Side-chain swaps in an antibody Fv modelled against a DUF721 protein

The target was a DUF721 domain-containing protein from a Saprospirales bacterium, and the sequence used may represent only one domain of it. The site was a mostly helical surface on which hydrophobic side chains lay among acidic and basic ones. All structures and changes in binding were computational predictions, and none was checked by measurement.

Target sequence: MFHKKYNDRKISEVLDEFIQKNKRIQIHHELKLIQDAWKSEMGDMINGYTSKFFIKHGKLEITLTSAPLRAELSMSKPKVIKLLNEKIGYHIIKEIVLR

Starting Fv: VH: DVKLVESGGGLVKLGGSLKLSCAASGFTFSDYAMSWVRQTPEKRLELVATILGKVDLKYHPDTMKGRFTISRDNAKNTLYLQMSSLKSEDTALYYCARGLNMMSWELDYWGQGTTLTVSS VL: DVVMTQTPLSLPVSLGDPASISCRSSQSLLLSNGIQLLHWYLQKPGQSPKLLIYKVSNRASGVPDKFSGSGSGTDFTLKISRVEAEDQGVYFCSQSAKLPQTFGGGTKLEIK

Predicted starting complex, target first:
């Protein structure tokens, strides 16, 4: 049954590629929504200090290049989460990490 | 018409405390960032504190930190500045000012100000 | 803190002439997203300050187009194409790119 073993490996590779592609599409779509909400809600100064977004399993990582701003925003995380999720219309963000 | 009216200024001794108020009208108060800015006797402008809308982010320059606290009551359309440990350099005209939007640091409308004089 | 330096400190101008005010910051006001948070305020005699120009070149609501702002990095300019009596007062530049927000020392514009 050499042929069956070879076919099972090929099918598994195709399913993995499909799953990974859909995960990348979903992540890209979620980041787009988050970035648009952030841009519209957080104002020019905070946006001017924002350099990177990353999300995994509802954990949003935001890179801020201002330490004083990072400190003050860290005290308002629940309100920021609420503001962004309400603007997006979905509960995408479960927690925020400011880096 | 946008209107900002500061009150609570006066003569206070060194080390004293005072709370300033700013009554806002003519706009949806909660939609706007708010700031306190002071003008010294030398006519220089200095940021005292800022509070952003909805996210309740408060900012105080290091020279104000621990002595001054900005706060707002959106139900009363009122901005506050609690001041303590007052120094002679705190003598100034204190303006209440409105940001362009909820997260803006540009200040489009300023009140007439309330004077604080700190005496020895 | 970012130091904002204005020149001139005093600007006597003939009625109807153009005026130009310079503002220099001790650090670049250019943010990573290309935004520059440099603003101009006018304090007329006996009045509180009022926003004139925000983000270098944007006129605030109700500000006539004779006022224009320009500049980049550390060097910024406010221009008034034709000075009128109601333009008298003290002009302040301000930056909000680096906390704390800071103001220039002011330029007093007077009709001579």
């Amino acid at each position: 049954m050499f042929h069956k073993k070879y076919n099972d490996r090929k099918i598994s590779e195709v399913l993995d590629e499909f799953i990974q592609k859909n995960k990348r599409i979903q992540i890209h779509h979620e980041l787009k929504l988050i970035q648009d909400a952030w841009k519209s809600e957080m104002g020019d100064m905070i946006n001017g200090y924002t350099s990177k977004f990353f999300i995994k399993h509802g954990k949003l990582e935001i890179t801020l290049t201002s330490a004083p701003l990072r400190a003050e925003l860290s005290m308002s995380k629940p309100k920021v989460i609420k503001l962004l999720n309400e603007k997006i219309g979905y509960h995408i963000i479960k927690e925020i990490v400011l880096r | 018409d946008v209107k900002l009216v500061e009150s609570g200024g006066g003569l206070v001794k060194l080390g004293g405390s005072l709370k300033l108020s700013c009554a806002a009208s003519g706009f949806t108060f909660s939609d706007y960032a708010m700031s306190w800015v002071r003008q010294t006797p030398e006519k220089r402008l200095e940021l005292v504190a800022t509070i952003l809308g909805k996210v309740d982010l408060k900012y105080h320059p290091d020279t104000m930190k621990g002595r001054f606290t900005i706060s707002r009551d959106n139900a009363k359309n009122t901005l506050y500045l609690q001041m303590s440990s007052l120094k002679s350099e705190d003598t100034a005209l204190y303006y209440c000012a409105r940001g362009l939007n909820m997260m803006s640091w540009e200040l489009d409308y300023w009140g007439q100000g309330t004077t604080l004089t700190v005496s020895s | 803190d970012v130091v904002m330096t204005q020149t001139p400190l005093s600007l006597p101008v003939s009625l109807g002439d153009p005026a130009s005010i310079s503002c220099r910051s001790s650090q670049s006001l250019l943010l990573s997203n290309g935004i520059q948070l440099l603003h101009w305020y006018l304090q007329k005699p006996g009045q509180s300050p009022k926003l004139l120009i925000y983000k270098v070149s944007n006129r605030a609501s109700g500000v006539p187009d004779k006022f224009s702002g320009s500049g980049s990095g550390t060097d910024f300019t406010l221009k008034i194409s034709r000075v009128e009596a109601e333009d008298q007062g003290v002009y302040f530049c301000s930056q909000s790119a680096k906390l704390p927000q800071t103001f220039g020392g002011g330029t007093k514009l007077e009709i001579k």

Binder residues are marked HC (heavy chain) or LC (light chain), and unmarked residues belong to the target. Numbering runs sequentially along each chain, not by an antibody scheme. Each variant was compared with the parent sequence, meaning the best design up to that point.

The first variant was HC Leu52Thr/Val55Leu, in CDR-H2. HC Leu52 had grazed target Ile46, and HC Val55 had rested on Lys79, Val80 and Leu83. The pair was predicted to be tolerated, without gain, and was not kept. The longer leucine also reached Met42, but the threonine made no stable contact and the salt bridge from HC Lys65 to Glu72 disappeared, so gains and losses may have cancelled.

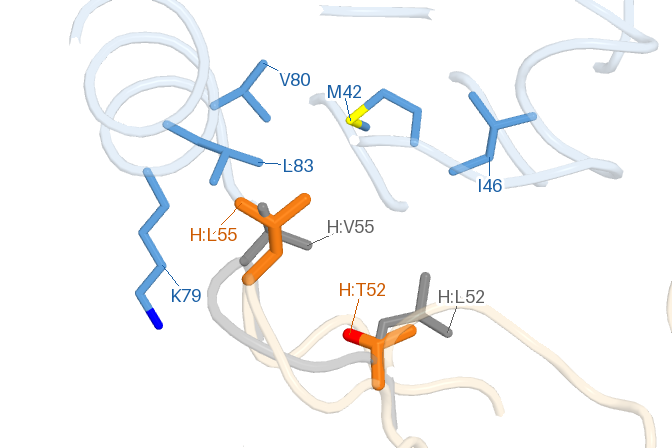
HC Leu52Thr/Val55Leu near target Met42, Ile46, Lys79, Val80 and Leu83, with old side chains in gray, new ones in orange and target residues in blue. In every panel, a dashed line is a polar contact in that particular model; a bond that most other predictions lack is treated as absent in the text.

HC Asn101Thr altered a CDR-H3 residue that had no persistent contact with the target. The variant scored level with the parent sequence, which stood. Threonine made no lasting contact either, suggesting that this position contributed little directly.

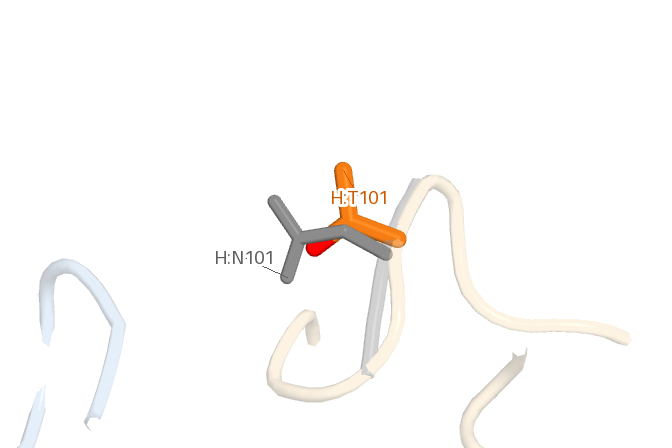
HC Asn101Thr, with no target residue near enough to draw.

LC Lys98Gln removed a CDR-L3 charge that only brushed target Tyr49. The modelled interface was essentially unchanged, and the swap was set aside. Glutamine brushed the same ring, so the charge appeared dispensable.

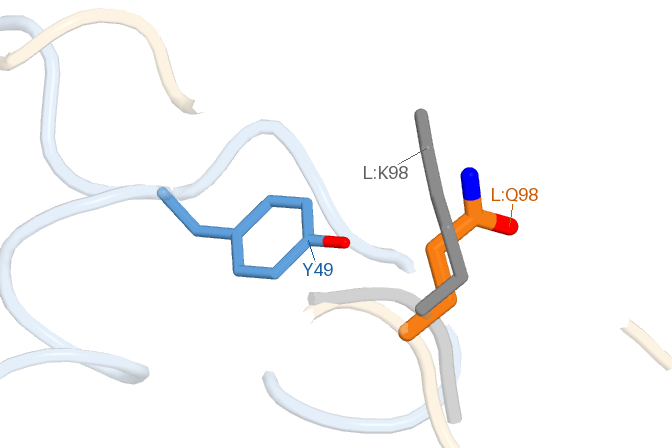
LC Lys98Gln beside target Tyr49.

In LC Asn33Tyr/Leu99Ile, the asparagine had lain at the edge of target Asp44, Asn47 and Gly48, and the leucine against Met45. This combination was predicted to be severely damaging and was discarded. No reliable binding pose emerged, leaving no contacts to show whether the bulky ring or the β-branched isoleucine was responsible.

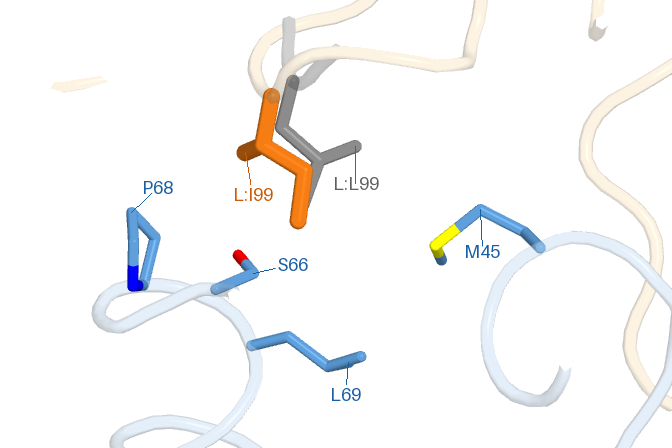
The LC Leu99Ile swap near target Met45, Ser66, Pro68 and Leu69.

HC Leu57His/LC Lys98Trp replaced a leucine seated on target Glu72 and Leu73, together with the lysine bordering Tyr49. It scored far below the parent sequence and was dropped. The complex could not be modelled with confidence. Histidine may have been too polar for the helix face, or tryptophan too large for its position.

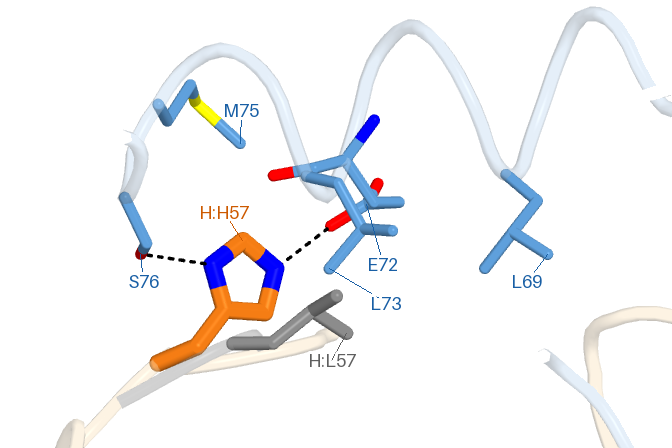
The HC Leu57His swap among target Leu69, Glu72, Leu73, Met75 and Ser76.

LC Leu37Tyr/Ser96Pro changed two neighbours of target Met45, which the leucine had leaned on and the serine had scarcely reached. The modelled interface improved, and this variant became the parent sequence. LC Tyr37 lay against Asp44 and Met45, hydrogen-bonding to the backbone of both and to the Asp44 side chain. LC Pro96 pressed on Met45 and made a backbone hydrogen bond to Tyr49. Elsewhere, HC Lys54 gained a salt bridge to Glu41, and LC Leu31 took over from LC Leu99 on Met45. Tyrosine plausibly suited this spot by offering both a packing surface and a hydroxyl, although its share could not be separated from that of proline.

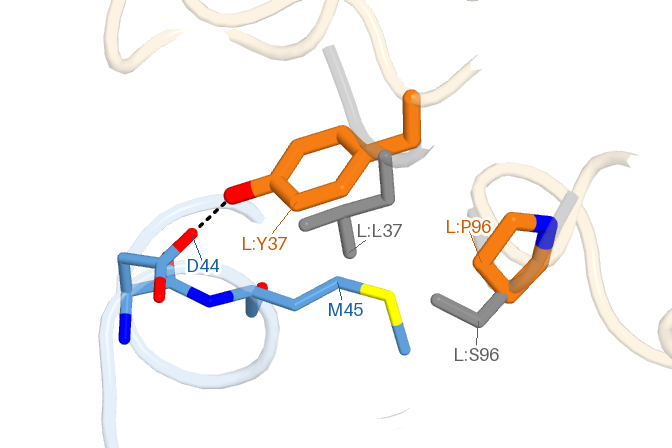
LC Leu37Tyr/Ser96Pro with target Asp44 and Met45.

HC Lys58Ile/LC Tyr37Leu exchanged a lysine at the fringe of target Glu72 and reverted the tyrosine bonded to Asp44 and Met45. The result scored below the parent sequence and was not retained. The isoleucine remained peripheral, while the leucine kept only the Met45 contact. LC Pro96 left Met45, and HC Glu106 sat close to the like-charged Asp44. The missing hydrogen bonds were the likeliest cause, though the lysine swap may have contributed.

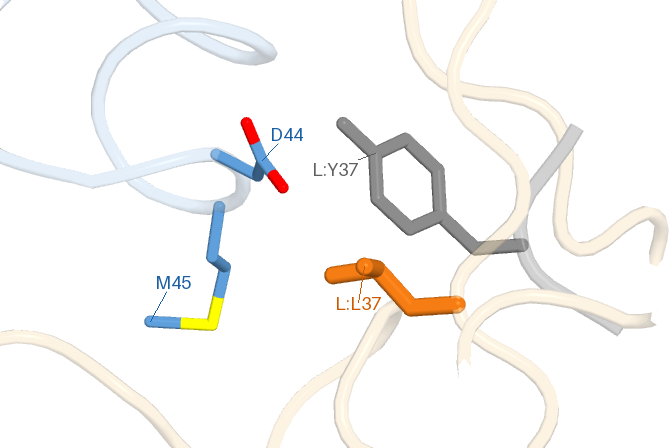
The LC Tyr37Leu swap with target Asp44 and Met45.

LC Ser32Leu/Lys98Gln replaced a CDR-L1 serine hydrogen-bonded to the backbone of target Gly48 and again changed the lysine near Tyr49. The pair was predicted to be advantageous and was carried forward. LC Leu32 bonded to Gly48 through its own backbone and added packing on Ser51, while LC Leu99 reached Pro68. The glutamine still only brushed Tyr49 and had been neutral alone in an earlier background, so the leucine probably supplied the gain.

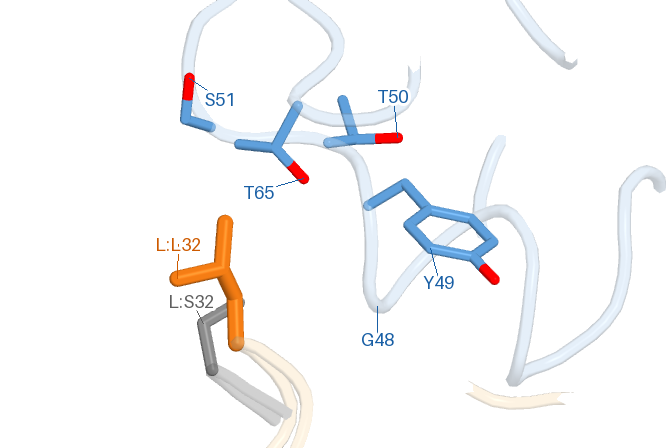
The LC Ser32Leu swap near target Gly48, Tyr49, Thr50, Ser51 and Thr65.

HC Asp56Trp/LC Lys55Tyr put aromatic rings in place of residues that formed salt bridges with target Lys79 and Asp44, respectively. The modelled interface deteriorated sharply, and the parent sequence was retained. Tryptophan hardly met Lys79, the new tyrosine found no steady partner, and LC Tyr37 lost part of its hold on Asp44. Neutral bulk seemed a poor substitute for complementary charge, at one or both positions.

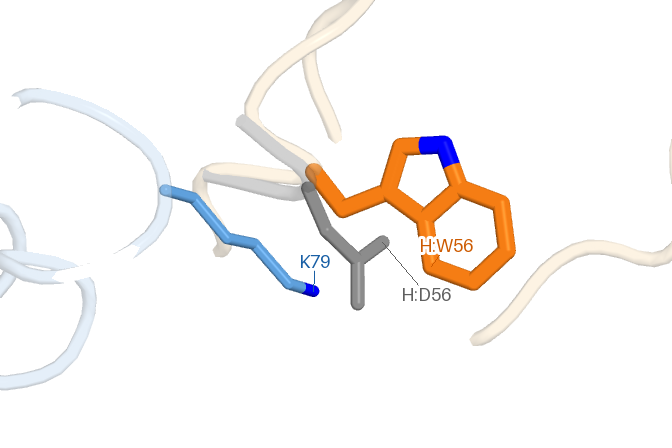
The HC Asp56Trp swap beside target Lys79.

In HC Lys54Tyr/Val55Tyr, the lysine had paired with target Glu41 and touched Leu83, and the valine had covered Lys79, Val80 and Leu83. The variant was predicted to be damaging and was rejected. HC Tyr54 had no stable contact. HC Tyr55 kept Leu83 and hydrogen-bonded to Glu86 but left the other two residues, and the bridge from HC Asp56 to Lys79 also broke. One new hydrogen bond apparently could not repay these losses.

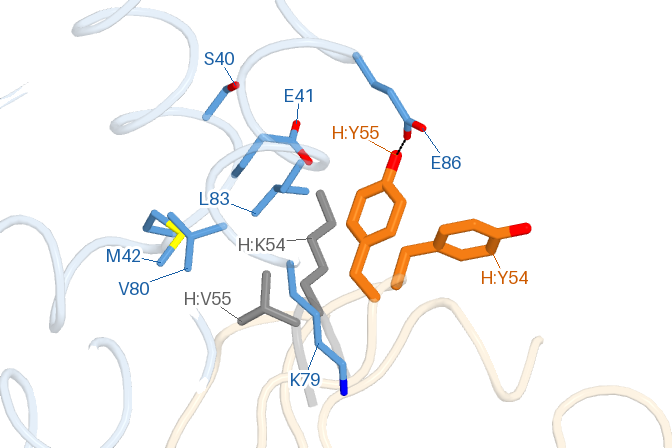
HC Lys54Tyr/Val55Tyr near target Glu41, Lys79, Val80, Leu83 and Glu86.

HC Met103His/LC Leu31Ala changed a CDR-H3 methionine lying on target Met42 and Gly43 and a CDR-L1 leucine lying on Gly48 and Tyr49. It ranked below the parent sequence and went no further. Histidine preserved the methionine's contacts, added Glu41 and bonded to the Ser40 backbone, whereas alanine barely reached Gly48. Lost cover over Tyr49 may have outweighed these additions, although the bridge from HC Asp56 to Lys79 was also absent.

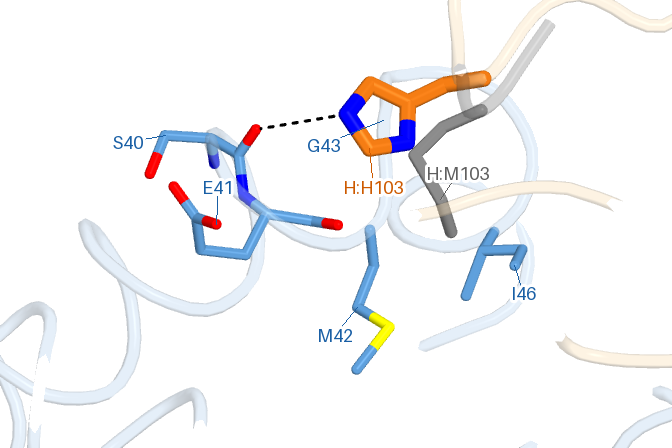
The HC Met103His swap with target Ser40, Glu41, Met42, Gly43 and Ile46.

LC Leu32Ser/Tyr37Leu restored two starting residues, removing the leucine on target Ser51 and the tyrosine on Asp44 and Met45. A heavily damaging effect was predicted, and neither reversion was kept. Serine still bonded to Gly48 and leucine still touched Met45, but the Ser51 packing and the tyrosine's hydrogen bonds were gone. LC Pro96 also lost Met45 and Tyr49, which suggested that it depended on support from CDR-L1.

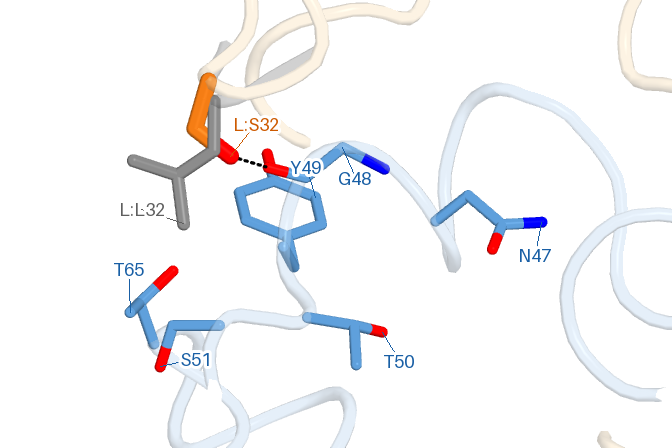
The LC Leu32Ser swap near target Asn47, Gly48, Tyr49, Thr50, Ser51 and Thr65.

HC Val55Leu was then tested alone, at the position contacting target Lys79, Val80 and Leu83. It scored above the parent sequence and replaced it. Leucine touched only Lys79 and Leu83, and the salt bridges from HC Asp56 and HC Lys65 were lost, so the contacts did not explain the gain. The level result of the first variant may have reflected its accompanying swap or its different light chain.

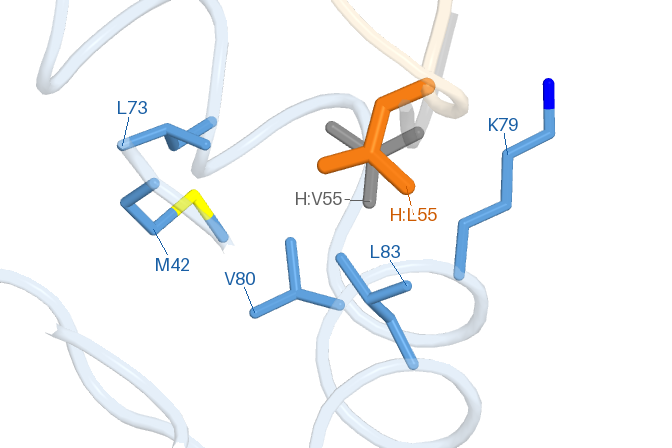
HC Val55Leu among target Met42, Leu73, Lys79, Val80 and Leu83.

HC Leu57Thr/LC Tyr37Arg shortened the side chain on target Glu72 and Leu73 and put a positive charge in place of the ring on Asp44 and Met45. The variant fell far below the parent sequence and was abandoned. It gave no credible pose, so the cause remained uncertain. Both polar replacements of HC Leu57 had now ended this way, though each came with a second swap.

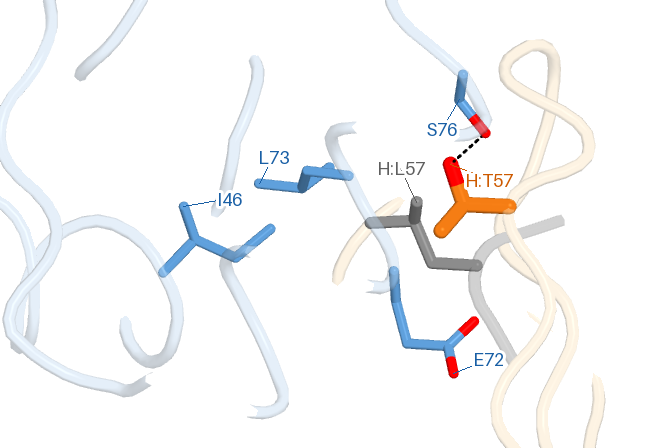
The HC Leu57Thr swap near target Ile46, Glu72, Leu73 and Ser76.

LC Leu31Thr/Leu32Ile introduced β-branched residues where two leucines had covered target Gly48, Tyr49 and Ser51. The modelled interface deteriorated markedly, leaving the parent sequence in place. Threonine held only Gly48, and isoleucine only Ser51, without the backbone hydrogen bond. LC Asn33 and LC Pro96 lost hydrogen bonds to Asp44 and Tyr49, and HC Tyr59 left Pro68. Branching close to the backbone may have distorted the loop.

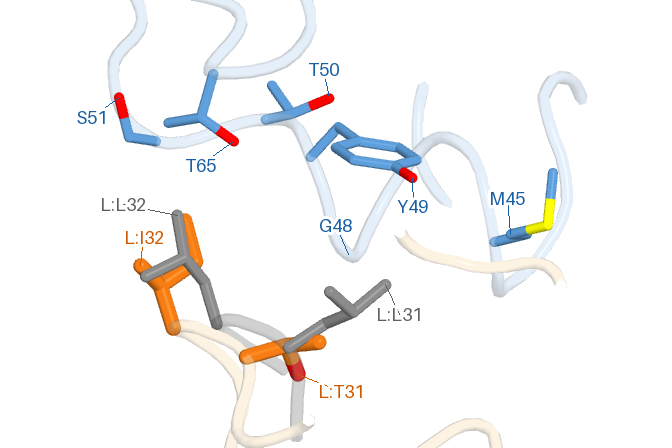
LC Leu31Thr/Leu32Ile near target Met45, Gly48, Tyr49, Thr50, Ser51 and Thr65.

The best design therefore carried HC Val55Leu and LC Ser32Leu/Leu37Tyr/Ser96Pro/Lys98Gln. It scored far above the starting Fv, and its interface was predicted with moderate confidence.

Final Fv: VH: DVKLVESGGGLVKLGGSLKLSCAASGFTFSDYAMSWVRQTPEKRLELVATILGKLDLKYHPDTMKGRFTISRDNAKNTLYLQMSSLKSEDTALYYCARGLNMMSWELDYWGQGTTLTVSS VL: DVVMTQTPLSLPVSLGDPASISCRSSQSLLLLNGIQYLHWYLQKPGQSPKLLIYKVSNRASGVPDKFSGSGSGTDFTLKISRVEAEDQGVYFCSQPAQLPQTFGGGTKLEIK

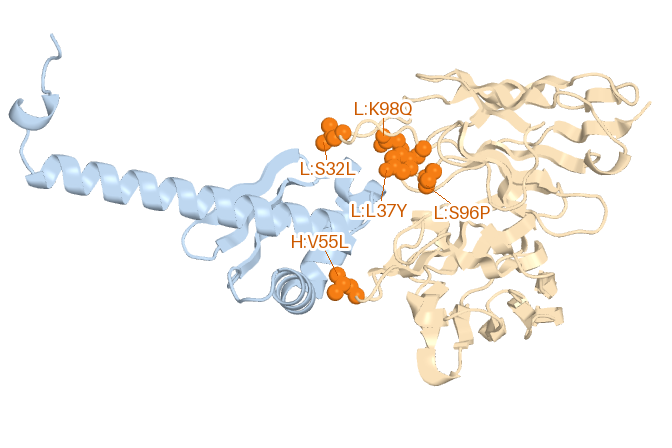
The final complex, with the target in pale blue, the binder in pale orange and side chains that differ from the start as orange spheres.

Overall, the predictions favored close packing combined with hydrogen bonds along the target segment from Asp44 to Ser51. This meant tyrosine at LC 37 against Asp44 and Met45, proline at LC 96 and tryptophan at HC 105 on Met45, and leucines at LC 31 and LC 32 over Gly48, Tyr49 and Ser51. On the neighbouring helical surface they favored leucines at HC 55, against Lys79 and Leu83, and at HC 57, against Glu72 and Leu73. Lysines at HC 54 and LC 55 matched the charges of Glu41 and Asp44, whereas the salt bridges to Lys79 and Glu72 appeared expendable. Although mostly paired swaps limited the attribution, the models argued against aromatic rings in place of those lysines, polar residues at HC 57, small or β-branched residues at LC 31 and LC 32, and loss of the tyrosine at LC 37.